User: The target is a phage protein from Cellulosilyticum, or possibly one domain of it: MINELMIGISQALDATFSDVEIHTDQIKQGLVEPCFFIMLLIPSQEQVLGPRFYRENTFDIHYFPKTDNTSEINDVADKLMNTLEYIKFDGGLLRGTKMHSETVAGVLHFFVDYNFHTIKDTITNPYMEQLKVKGKVRNSE
The starting design is an 80-residue minibinder: DLERLVRRAERAAETDPEEFMRYLRELRRRVQRFPRSFRLAAYIYLEMLEDAAEAGDPRRIRRAARRLLRVIRAEARARR

In silico complex, binder last:
Amino acid sequence: MINELMIGISQALDATFSDVEIHTDQIKQGLVEPCFFIMLLIPSQEQVLGPRFYRENTFDIHYFPKTDNTSEINDVADKLMNTLEYIKFDGGLLRGTKMHSETVAGVLHFFVDYNFHTIKDTITNPYMEQLKVKGKVRNSE
Amino acid sequence: DLERLVRRAERAAETDPEEFMRYLRELRRRVQRFPRSFRLAAYIYLEMLEDAAEAGDPRRIRRAARRLLRVIRAEARARR
């Protein structure tokens, strides 16, 4: 689930920013500016009803700019609002929410949530098979 | 003082590789204690500083050092 979110975010970024490297957990040699670094802040999961769970995932997407010009960071932040509105996840699209950004020491931090419902299979008797719902991405309205 | 370490590393970057790496290792050890909002940026610019030193590129060395200092100063202000 989390790794699939990382892939979906990376694919969306790559589609919009073709010449900007995208990095995740490990800092590698040969880094060049500009680049993105995708960080998951705090994943959470809450039980809603029975086997139904709601998962919340807040990402901090760092952008390390090429220049010191504010216009570069502002342009990237504007593009991210559109680029990350929907990402590919679980065979469909997952909507990004609570988008906001700030700049810290010249680095753009773009925050976005990707939240969804899951169903955990906790009942195995034949009578309950008809009520069973497979784990699915739920991001509508 | 972390700022002093960065300035020392910058000065050593082209002239004393052993001394440069000593300062860089100390800086890496120190920044691991930064809050998450500063730690990644510090590590990124430390890696860029090392790459610039290896390339022997004075403009890249100065740039990475200046950006690293910016992160260190911002972290220090946030602690107060």
């Amino acid at each position: 689930m989390i790794n699939e979110l990382m892939i979906g975010i990376s694919q969306a970024l790559d589609a919009t920013f073709s010449d900007v490297e995208i990095h995740t957990d490990q800092i590698k040699q040969g880094l060049v500016e500009p680049c993105f670094f995708i960080m998951l802040l705090i994943p959470s999961q809450e039980q809603v009803l029975g086997p139904r769970f709601y998962r919340e995932n807040t990402f901090d997407i760092h952008y390390f700019p090429k220049t010191d010009n504010t216009s570069e960071i502002n342009d990237v932040a504007d593009k991210l609002m559109n680029t990350l509105e929907y990402i590919k996840f679980d065979g469909g699209l997952l909507r990004g929410t609570k988008m906001h950004s700030e700049t810290v020491a010249g680095v753009l931090h773009f925050f976005v949530d990707y939240n969804f419902h899951t169903i955990k299979d906790t009942i195995t008797n034949p009578y309950m098979e008809q009520l069973k719902v497979k784990g699915k991405v739920r991001n509508s309205e | 003082d972390l700022e002093r370490l960065v300035r020392r590393a910058e000065r050593a970057a082209e002239t004393d590789p052993e001394e440069f790496m000593r300062y860089l290792r100390e800086l890496r050890r120190r920044v691991q204690r930064f809050p998450r909002s500063f730690r990644l940026a510090a590590y990124i610019y430390l890696e860029m500083l090392e790459d610039a030193a290896e390339a022997g590129d004075p403009r890249r060395i100065r740039r990475a050092a200046r950006r690293l200092l910016r992160v260190i100063r911002a972290e220090a202000r946030a602690r107060r």
Where does it sit?

Advisor: Its third helix lies across a largely hydrophobic patch formed by the target's strand residues Phe37, Met39, His62, Phe64 and Val107 and loop residues Ile27 and Leu31. Its fourth helix brings arginines to the target's Glu33 and Asp68. All structures and changes in binding here are computed, not measured.

User: What happens with histidine in place of the binder's Phe38?

Advisor: The modelled interface improves, and this mutant becomes the running best. In the loop before the third helix, either ring rests against the target's Val104, while the binder's Arg36 loses touch with the target's Met39. A more polar ring may suit this loop, but the contacts don't explain the gain.

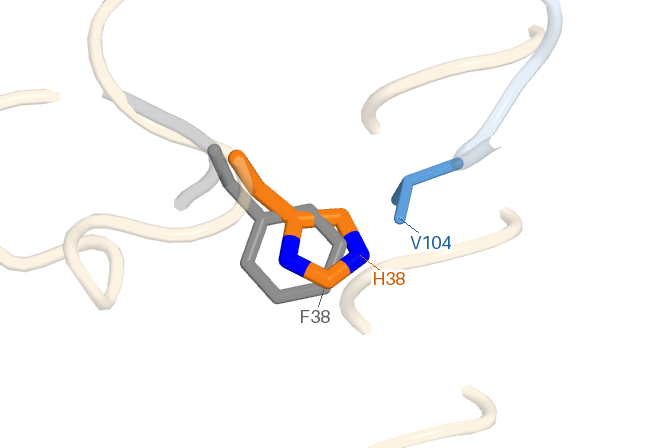
Histidine in place of Phe38 beside the target's Val104, with the old side chain gray, the new one orange and the target blue. Each close-up shows one of several predicted models, with close polar atoms joined by dashes; some don't hold up in repeat predictions, and the text doesn't count them.

User: And arginine in place of Glu18, proline in place of Ala41 and glutamine in place of Glu47?

Advisor: The modelled interface is essentially unchanged, so none is kept. Position 18, in the second helix, makes no lasting contact either way. In the third helix, Pro41 adds the target's His62 and Val107 to alanine's contact with Phe64, and Gln47 adds Gln29. More contacts need not mean a better design.

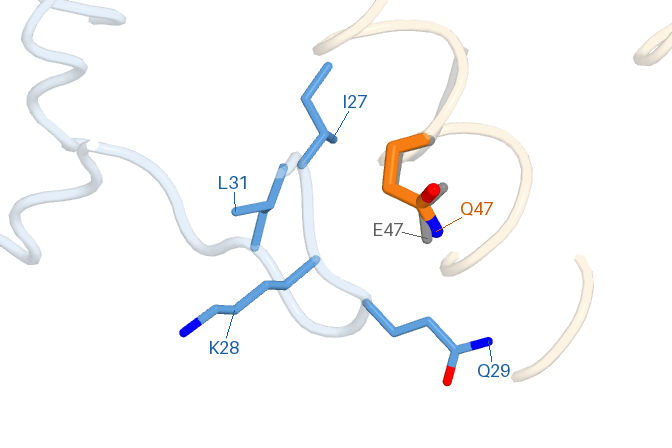
Glutamine in place of Glu47, with the target's Ile27, Lys28, Gln29 and Leu31.

User: What about serine in place of Asp51, methionine in place of Arg70 and isoleucine in place of Val71?

Advisor: The modelled interface deteriorates sharply. Ser51 keeps the hydrogen bond to the target's Gly30 backbone, and Ile71, like valine, touches the target's Ala105. Met70, however, gives up arginine's salt bridge to Asp68 and hydrogen bond to the Ala105 backbone, and the binder's Arg67 loses its links to the target's Glu33 and Pro65. A weakened polar network on the fourth helix is a plausible cause, though no mutation is isolated.

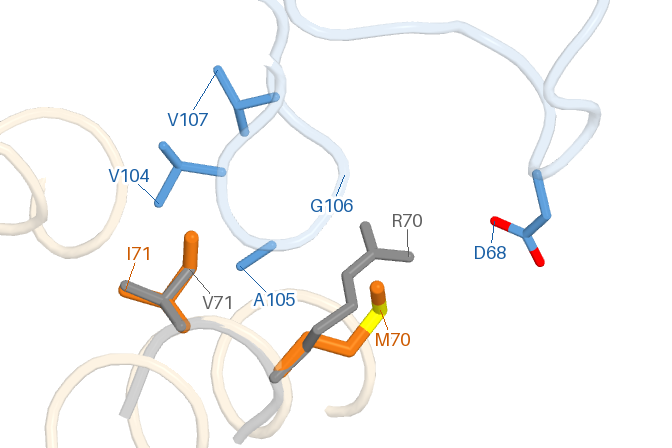
Methionine in place of Arg70 and isoleucine in place of Val71, near the target's Asp68 and Ala105.

User: What does glutamine in place of Glu47 do alone?

Advisor: It leaves the modelled interface about the same and is not kept. Both side chains lie along the target's Ile27, Lys28 and Leu31, so the negative charge appears dispensable, even beside a lysine.

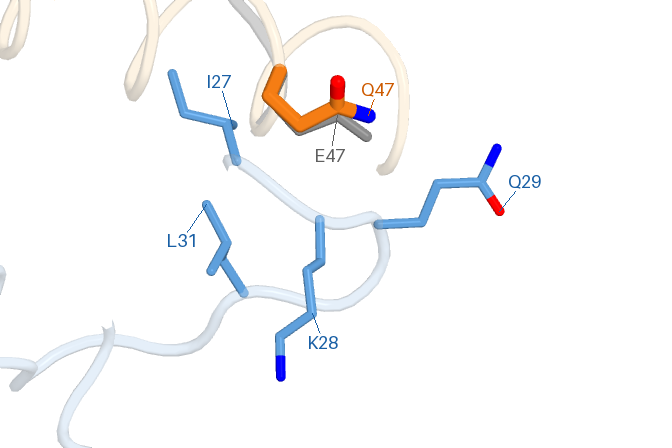
Glutamine in place of Glu47, along the target's Ile27, Lys28, Gln29 and Leu31.

User: And glutamate in place of Arg63?

Advisor: This brings a large deterioration in the modelled interface. From the fourth helix, arginine forms a salt bridge with the target's Glu33 and a hydrogen bond to its Lys66 backbone. Glutamate loses both and puts a negative charge near the target's Asp68, so repulsion probably compounds the loss.

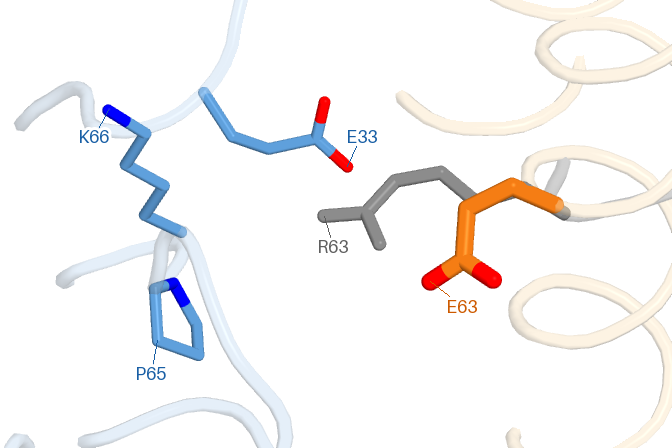
Glutamate in place of Arg63, with the target's Glu33, Pro65 and Lys66.

User: How about glutamine in place of Tyr43, glutamine in place of Glu47 and serine in place of Ala74?

Advisor: The modelled interface improves, and all three join His38 in the running best. Gln43 meets the target's Ile27 as tyrosine does, Gln47 lets go of Leu31, and Ser74, on the fourth helix, settles against Ala105, which alanine only grazes. The binder's Asp51 also reaches the target's Gln29. Gln47 alone is neutral, which suggests the other mutations or the combination, but neither is isolated.

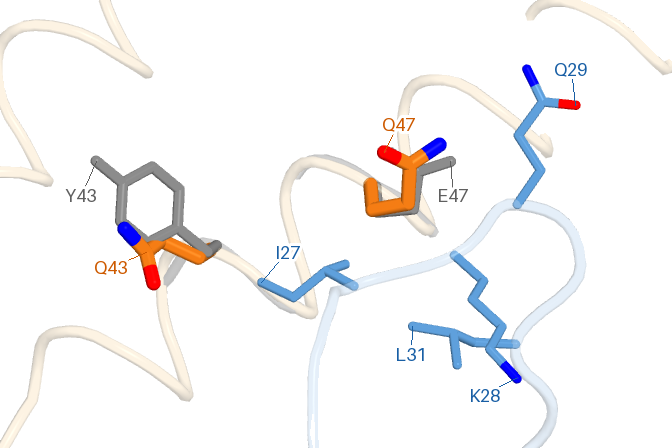
Glutamine in place of both Glu47 and Tyr43, by the target's Ile27, Lys28, Gln29 and Leu31.

User: What comes of lysine in place of Arg67?

Advisor: The modelled interface holds level, and arginine stays. Lysine keeps the salt bridge to the target's Asp68 but loses the one to Glu33, along with hydrogen bonds to the Pro65 and Thr67 backbone. The binder's Arg66 now pairs with Asp68 too. Positive charge may matter more here than the exact bonds.

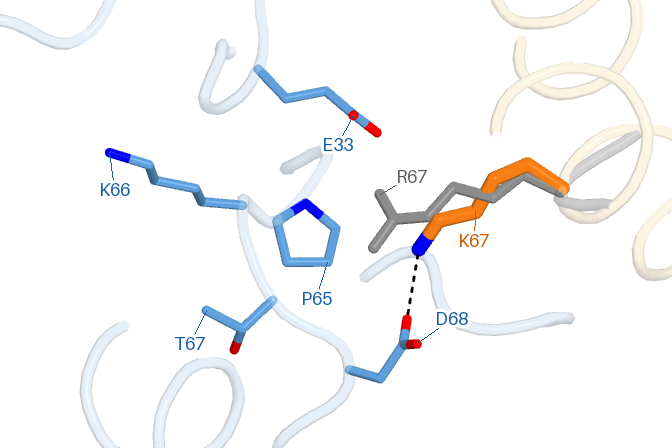
Lysine in place of Arg67, among the target's Glu33, Pro65, Thr67 and Asp68.

User: And tryptophan in place of Ala41, isoleucine in place of Gln43 and isoleucine in place of Ser74?

Advisor: The modelled interface deteriorates severely, and the binder can no longer be placed reliably. The original residues touch the target's Phe64, Ile27 and Ala105, respectively. Tryptophan may be too bulky for a spot that accepts alanine or proline, but either isoleucine could share the blame.

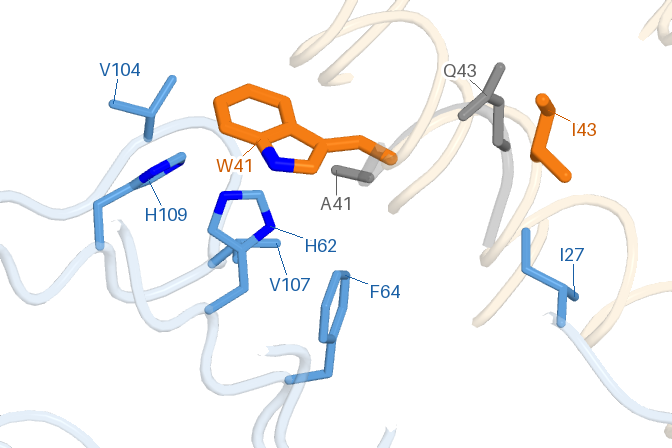
Tryptophan in place of Ala41 and isoleucine in place of Gln43, with the target's Ile27, His62, Phe64 and Val107.

User: What about isoleucine in place of Arg36?

Advisor: There is no real change in the modelled interface, and it is not kept. This loop residue trades contact with the target's Leu41 for Met39. Both are hydrophobic, so arginine may contribute mainly its carbon chain.

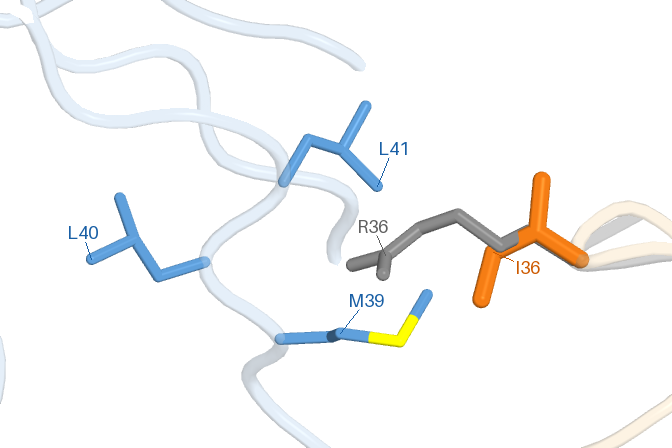
Isoleucine in place of Arg36, beside the target's Met39, Leu40 and Leu41.

User: Suppose isoleucine in place of Arg36 comes with histidine in place of Leu40 and lysine in place of Met48?

Advisor: The modelled interface deteriorates. Ile36 only brushes the target's Leu41. In the third helix, His40 keeps leucine's contacts with the target's Ile27, Phe37, Met39 and His62, adding Phe64 and a hydrogen bond to His62. Lys48 forms a salt bridge with the target's Glu33, while the binder's Ile44 loses the target's Leu31. Burying polar histidine in a greasy patch may cost more than its bond repays, though this mutant cannot establish that.

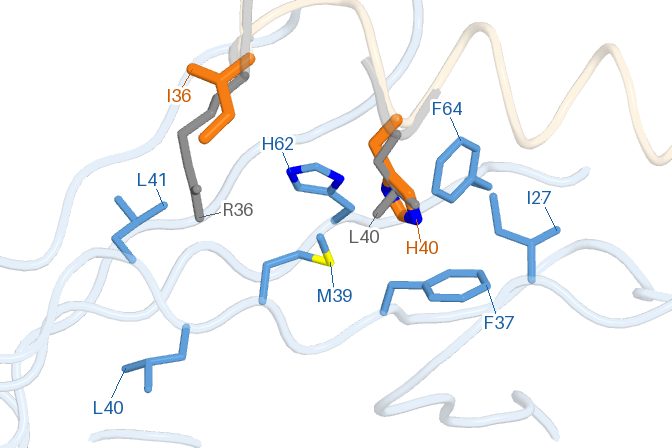
Histidine in place of Leu40 and isoleucine in place of Arg36, with the target's Ile27, Phe37, Met39, Leu41 and His62.

User: And lysine in place of Tyr45?

Advisor: Here the modelled interface deteriorates. Tyrosine covers the target's Phe64 and Val107 from the third helix, and lysine abandons both for a salt bridge with Glu33. The binder's Arg70 also loses its hydrogen bond to the target's Ala105. The new charge pair apparently cannot replace the ring's hydrophobic cover.

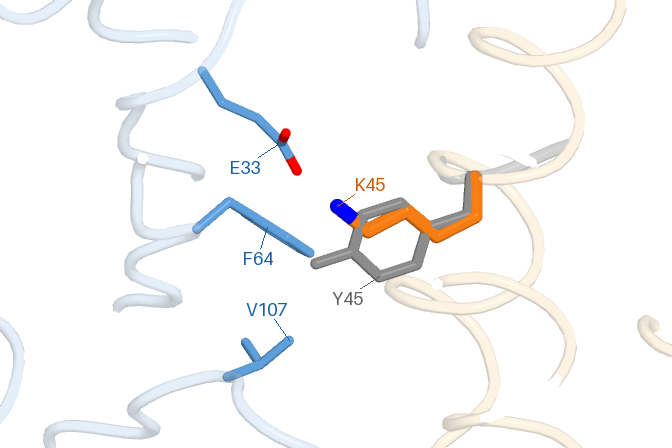
Lysine in place of Tyr45, with the target's Glu33, Phe64 and Val107.

User: What does lysine in place of Met48 do by itself?

Advisor: The modelled interface stays much the same, so methionine remains. Methionine leans on the target's Leu31 and Glu33, whereas lysine bonds to the Leu31 backbone and pairs with Glu33, seemingly an even trade. With Ile36 also neutral alone, His40 becomes the likeliest cause of the loss when the three are combined.

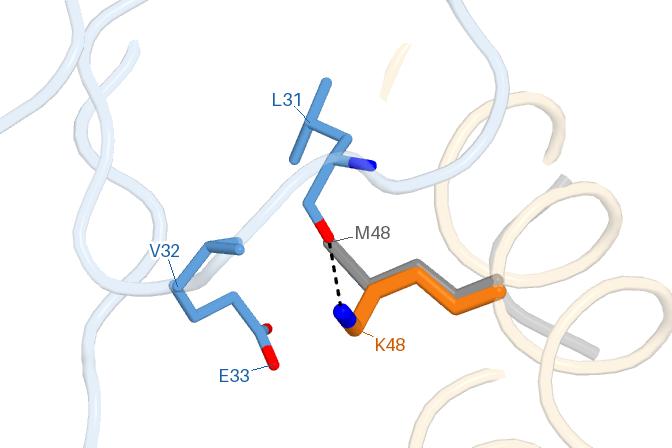
Lysine in place of Met48, beside the target's Leu31, Val32 and Glu33.

User: How about glutamate in place of Ser37, proline in place of Ala41 and alanine in place of Ser74?

Advisor: Together they make little difference to the modelled interface, and none is kept. Glu37 loses the loop's backbone hydrogen bond to the target's His109, Pro41 shifts from Phe64 to His62 and Val107, and Ala74 only skims Val104 and Ala105. Ser74 therefore looks inessential, unless another mutation compensates.

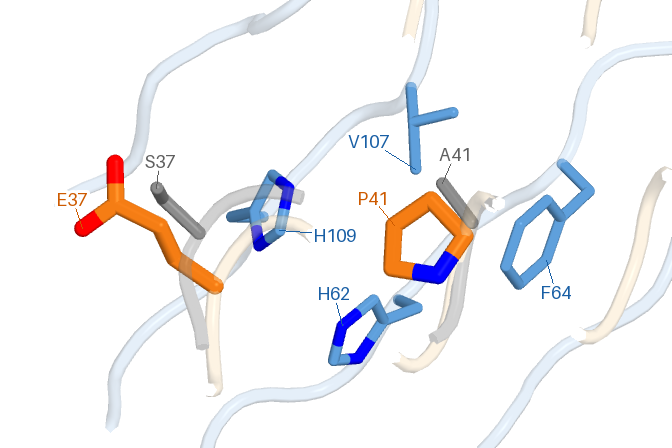
Proline in place of Ala41 and glutamate in place of Ser37, with the target's His62, Phe64, Val107 and His109.

User: And arginine in place of Leu40, glutamate in place of Met48 and alanine in place of Arg63?

Advisor: The modelled interface deteriorates drastically, leaving no trustworthy placement. Judging from the old contacts, Arg40 would bring charge into the hydrophobic patch, Glu48 would face the target's like-charged Glu33, and Ala63 cannot form arginine's salt bridge. Any of these could contribute.

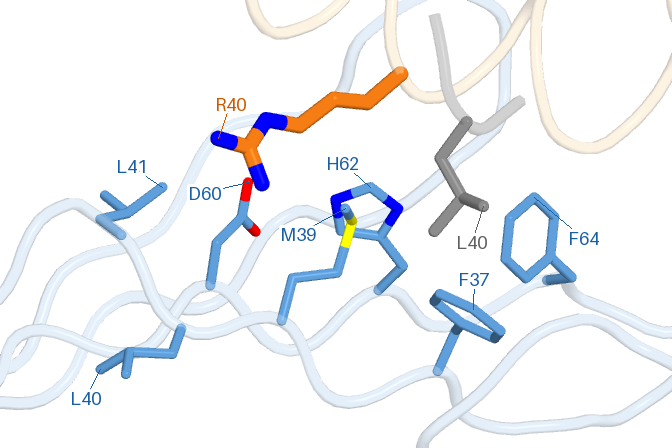
Arginine in place of Leu40, with the target's Phe37, Met39, His62 and Phe64.

User: What about arginine in place of Gln43, phenylalanine in place of Ile44 and lysine in place of Arg67?

Advisor: The modelled interface comes out about even, and the running best stands. Arg43 still meets the target's Ile27, and Lys67 retains only the Asp68 bridge. Phe44 keeps isoleucine's contacts with the target's Ile27, Leu31, Phe37 and Phe64 and extends to Glu33 and Cys35. The binder's Tyr45 and Met48 each give up a hydrophobic contact, perhaps offsetting the ring's reach.

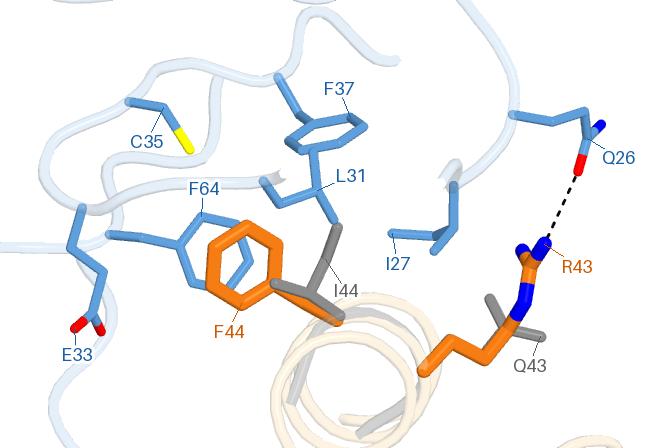
Phenylalanine in place of Ile44 and arginine in place of Gln43, with the target's Ile27, Leu31, Phe37 and Phe64.

User: And histidine in place of Glu54?

Advisor: It has no appreciable effect on the modelled interface and is not kept. Glutamate, late in the third helix, hardly reaches the target's Gln29, and histidine makes no lasting contact, so this position seems peripheral.

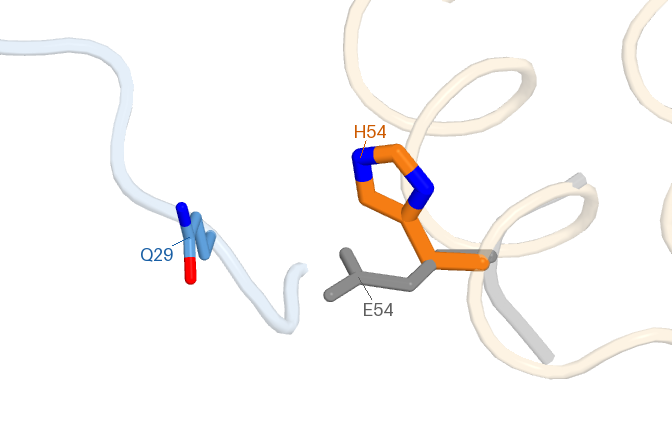
Histidine in place of Glu54, near the target's Gln29.

User: What happens with isoleucine in place of Arg36, arginine in place of Leu40 and lysine in place of Tyr45?

Advisor: The modelled interface deteriorates greatly. Ile36 drifts off the target. Arg40 bonds to the target's Asp25 backbone but leaves Phe37 and His62, while Lys45 pairs with Glu33 and loses Val107. Lys45 is harmful alone, and charge at position 40 probably deepens the loss.

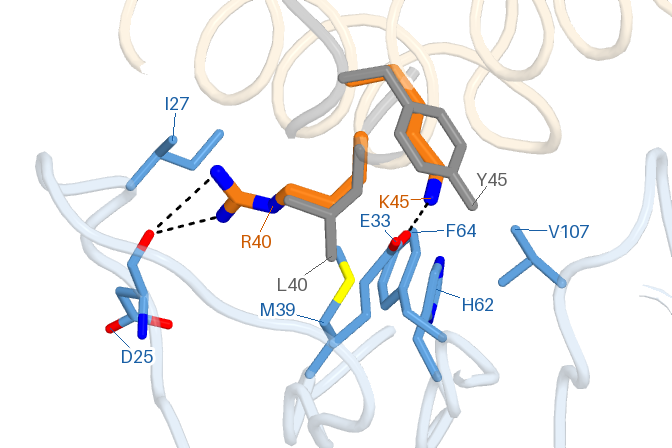
Arginine in place of Leu40 and lysine in place of Tyr45, with the target's Asp25, Glu33, Met39 and Phe64.

User: And proline in place of Ser37, valine in place of Ile44 and lysine in place of Arg67?

Advisor: The modelled interface is effectively unaltered, and none is kept. Pro37 loses the hydrogen bond to the target's His109, while Val44 keeps all of isoleucine's hydrophobic partners. Lys67 again bridges only to Asp68, and the binder's Arg36 and Arg66 gain salt bridges to the target's Asp60 and Asp68, possibly compensating.

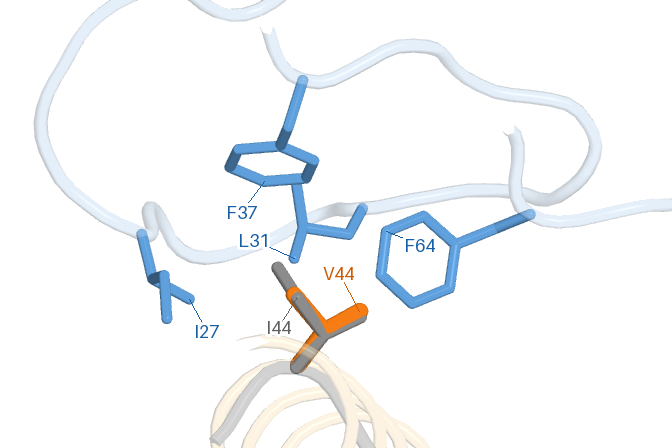
Valine in place of Ile44, against the target's Ile27, Leu31, Phe37 and Phe64.

User: Which design is best overall?

Advisor: The one carrying His38, Gln43, Gln47 and Ser74, whose modelled interface is confidently predicted and improves on the start: DLERLVRRAERAAETDPEEFMRYLRELRRRVQRFPRSHRLAAQIYLQMLEDAAEAGDPRRIRRAARRLLRVIRSEARARR

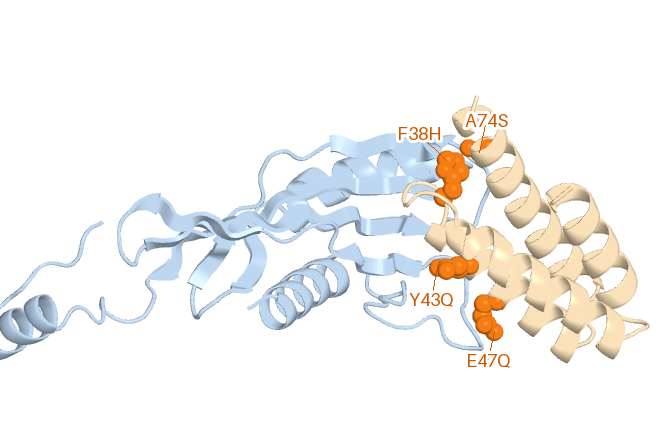
The whole final complex, target pale blue and binder pale orange, with side chains that differ from the start as orange spheres.

User: So what does this target want from a binder?

Advisor: The predictions favor a hydrophobic center flanked by positive charge. On the binder, that means leucine at 40 against the target's Phe37 and Met39, a hydrophobic residue at 44, where size seems flexible, tyrosine at 45 over the target's Phe64 and Val107, and probably something compact at 41. Toward the target's Glu33 and Asp68, they favor arginine at 63, arginine or lysine at 67 and, less certainly, arginine at 70. Binder positions 38, 43 and 47 accept polar residues, and 48 takes methionine or lysine. They disfavor negative charge at 63, lysine at 45 and, on evidence from combined mutations, polar or charged residues at 40, even when these form new bonds.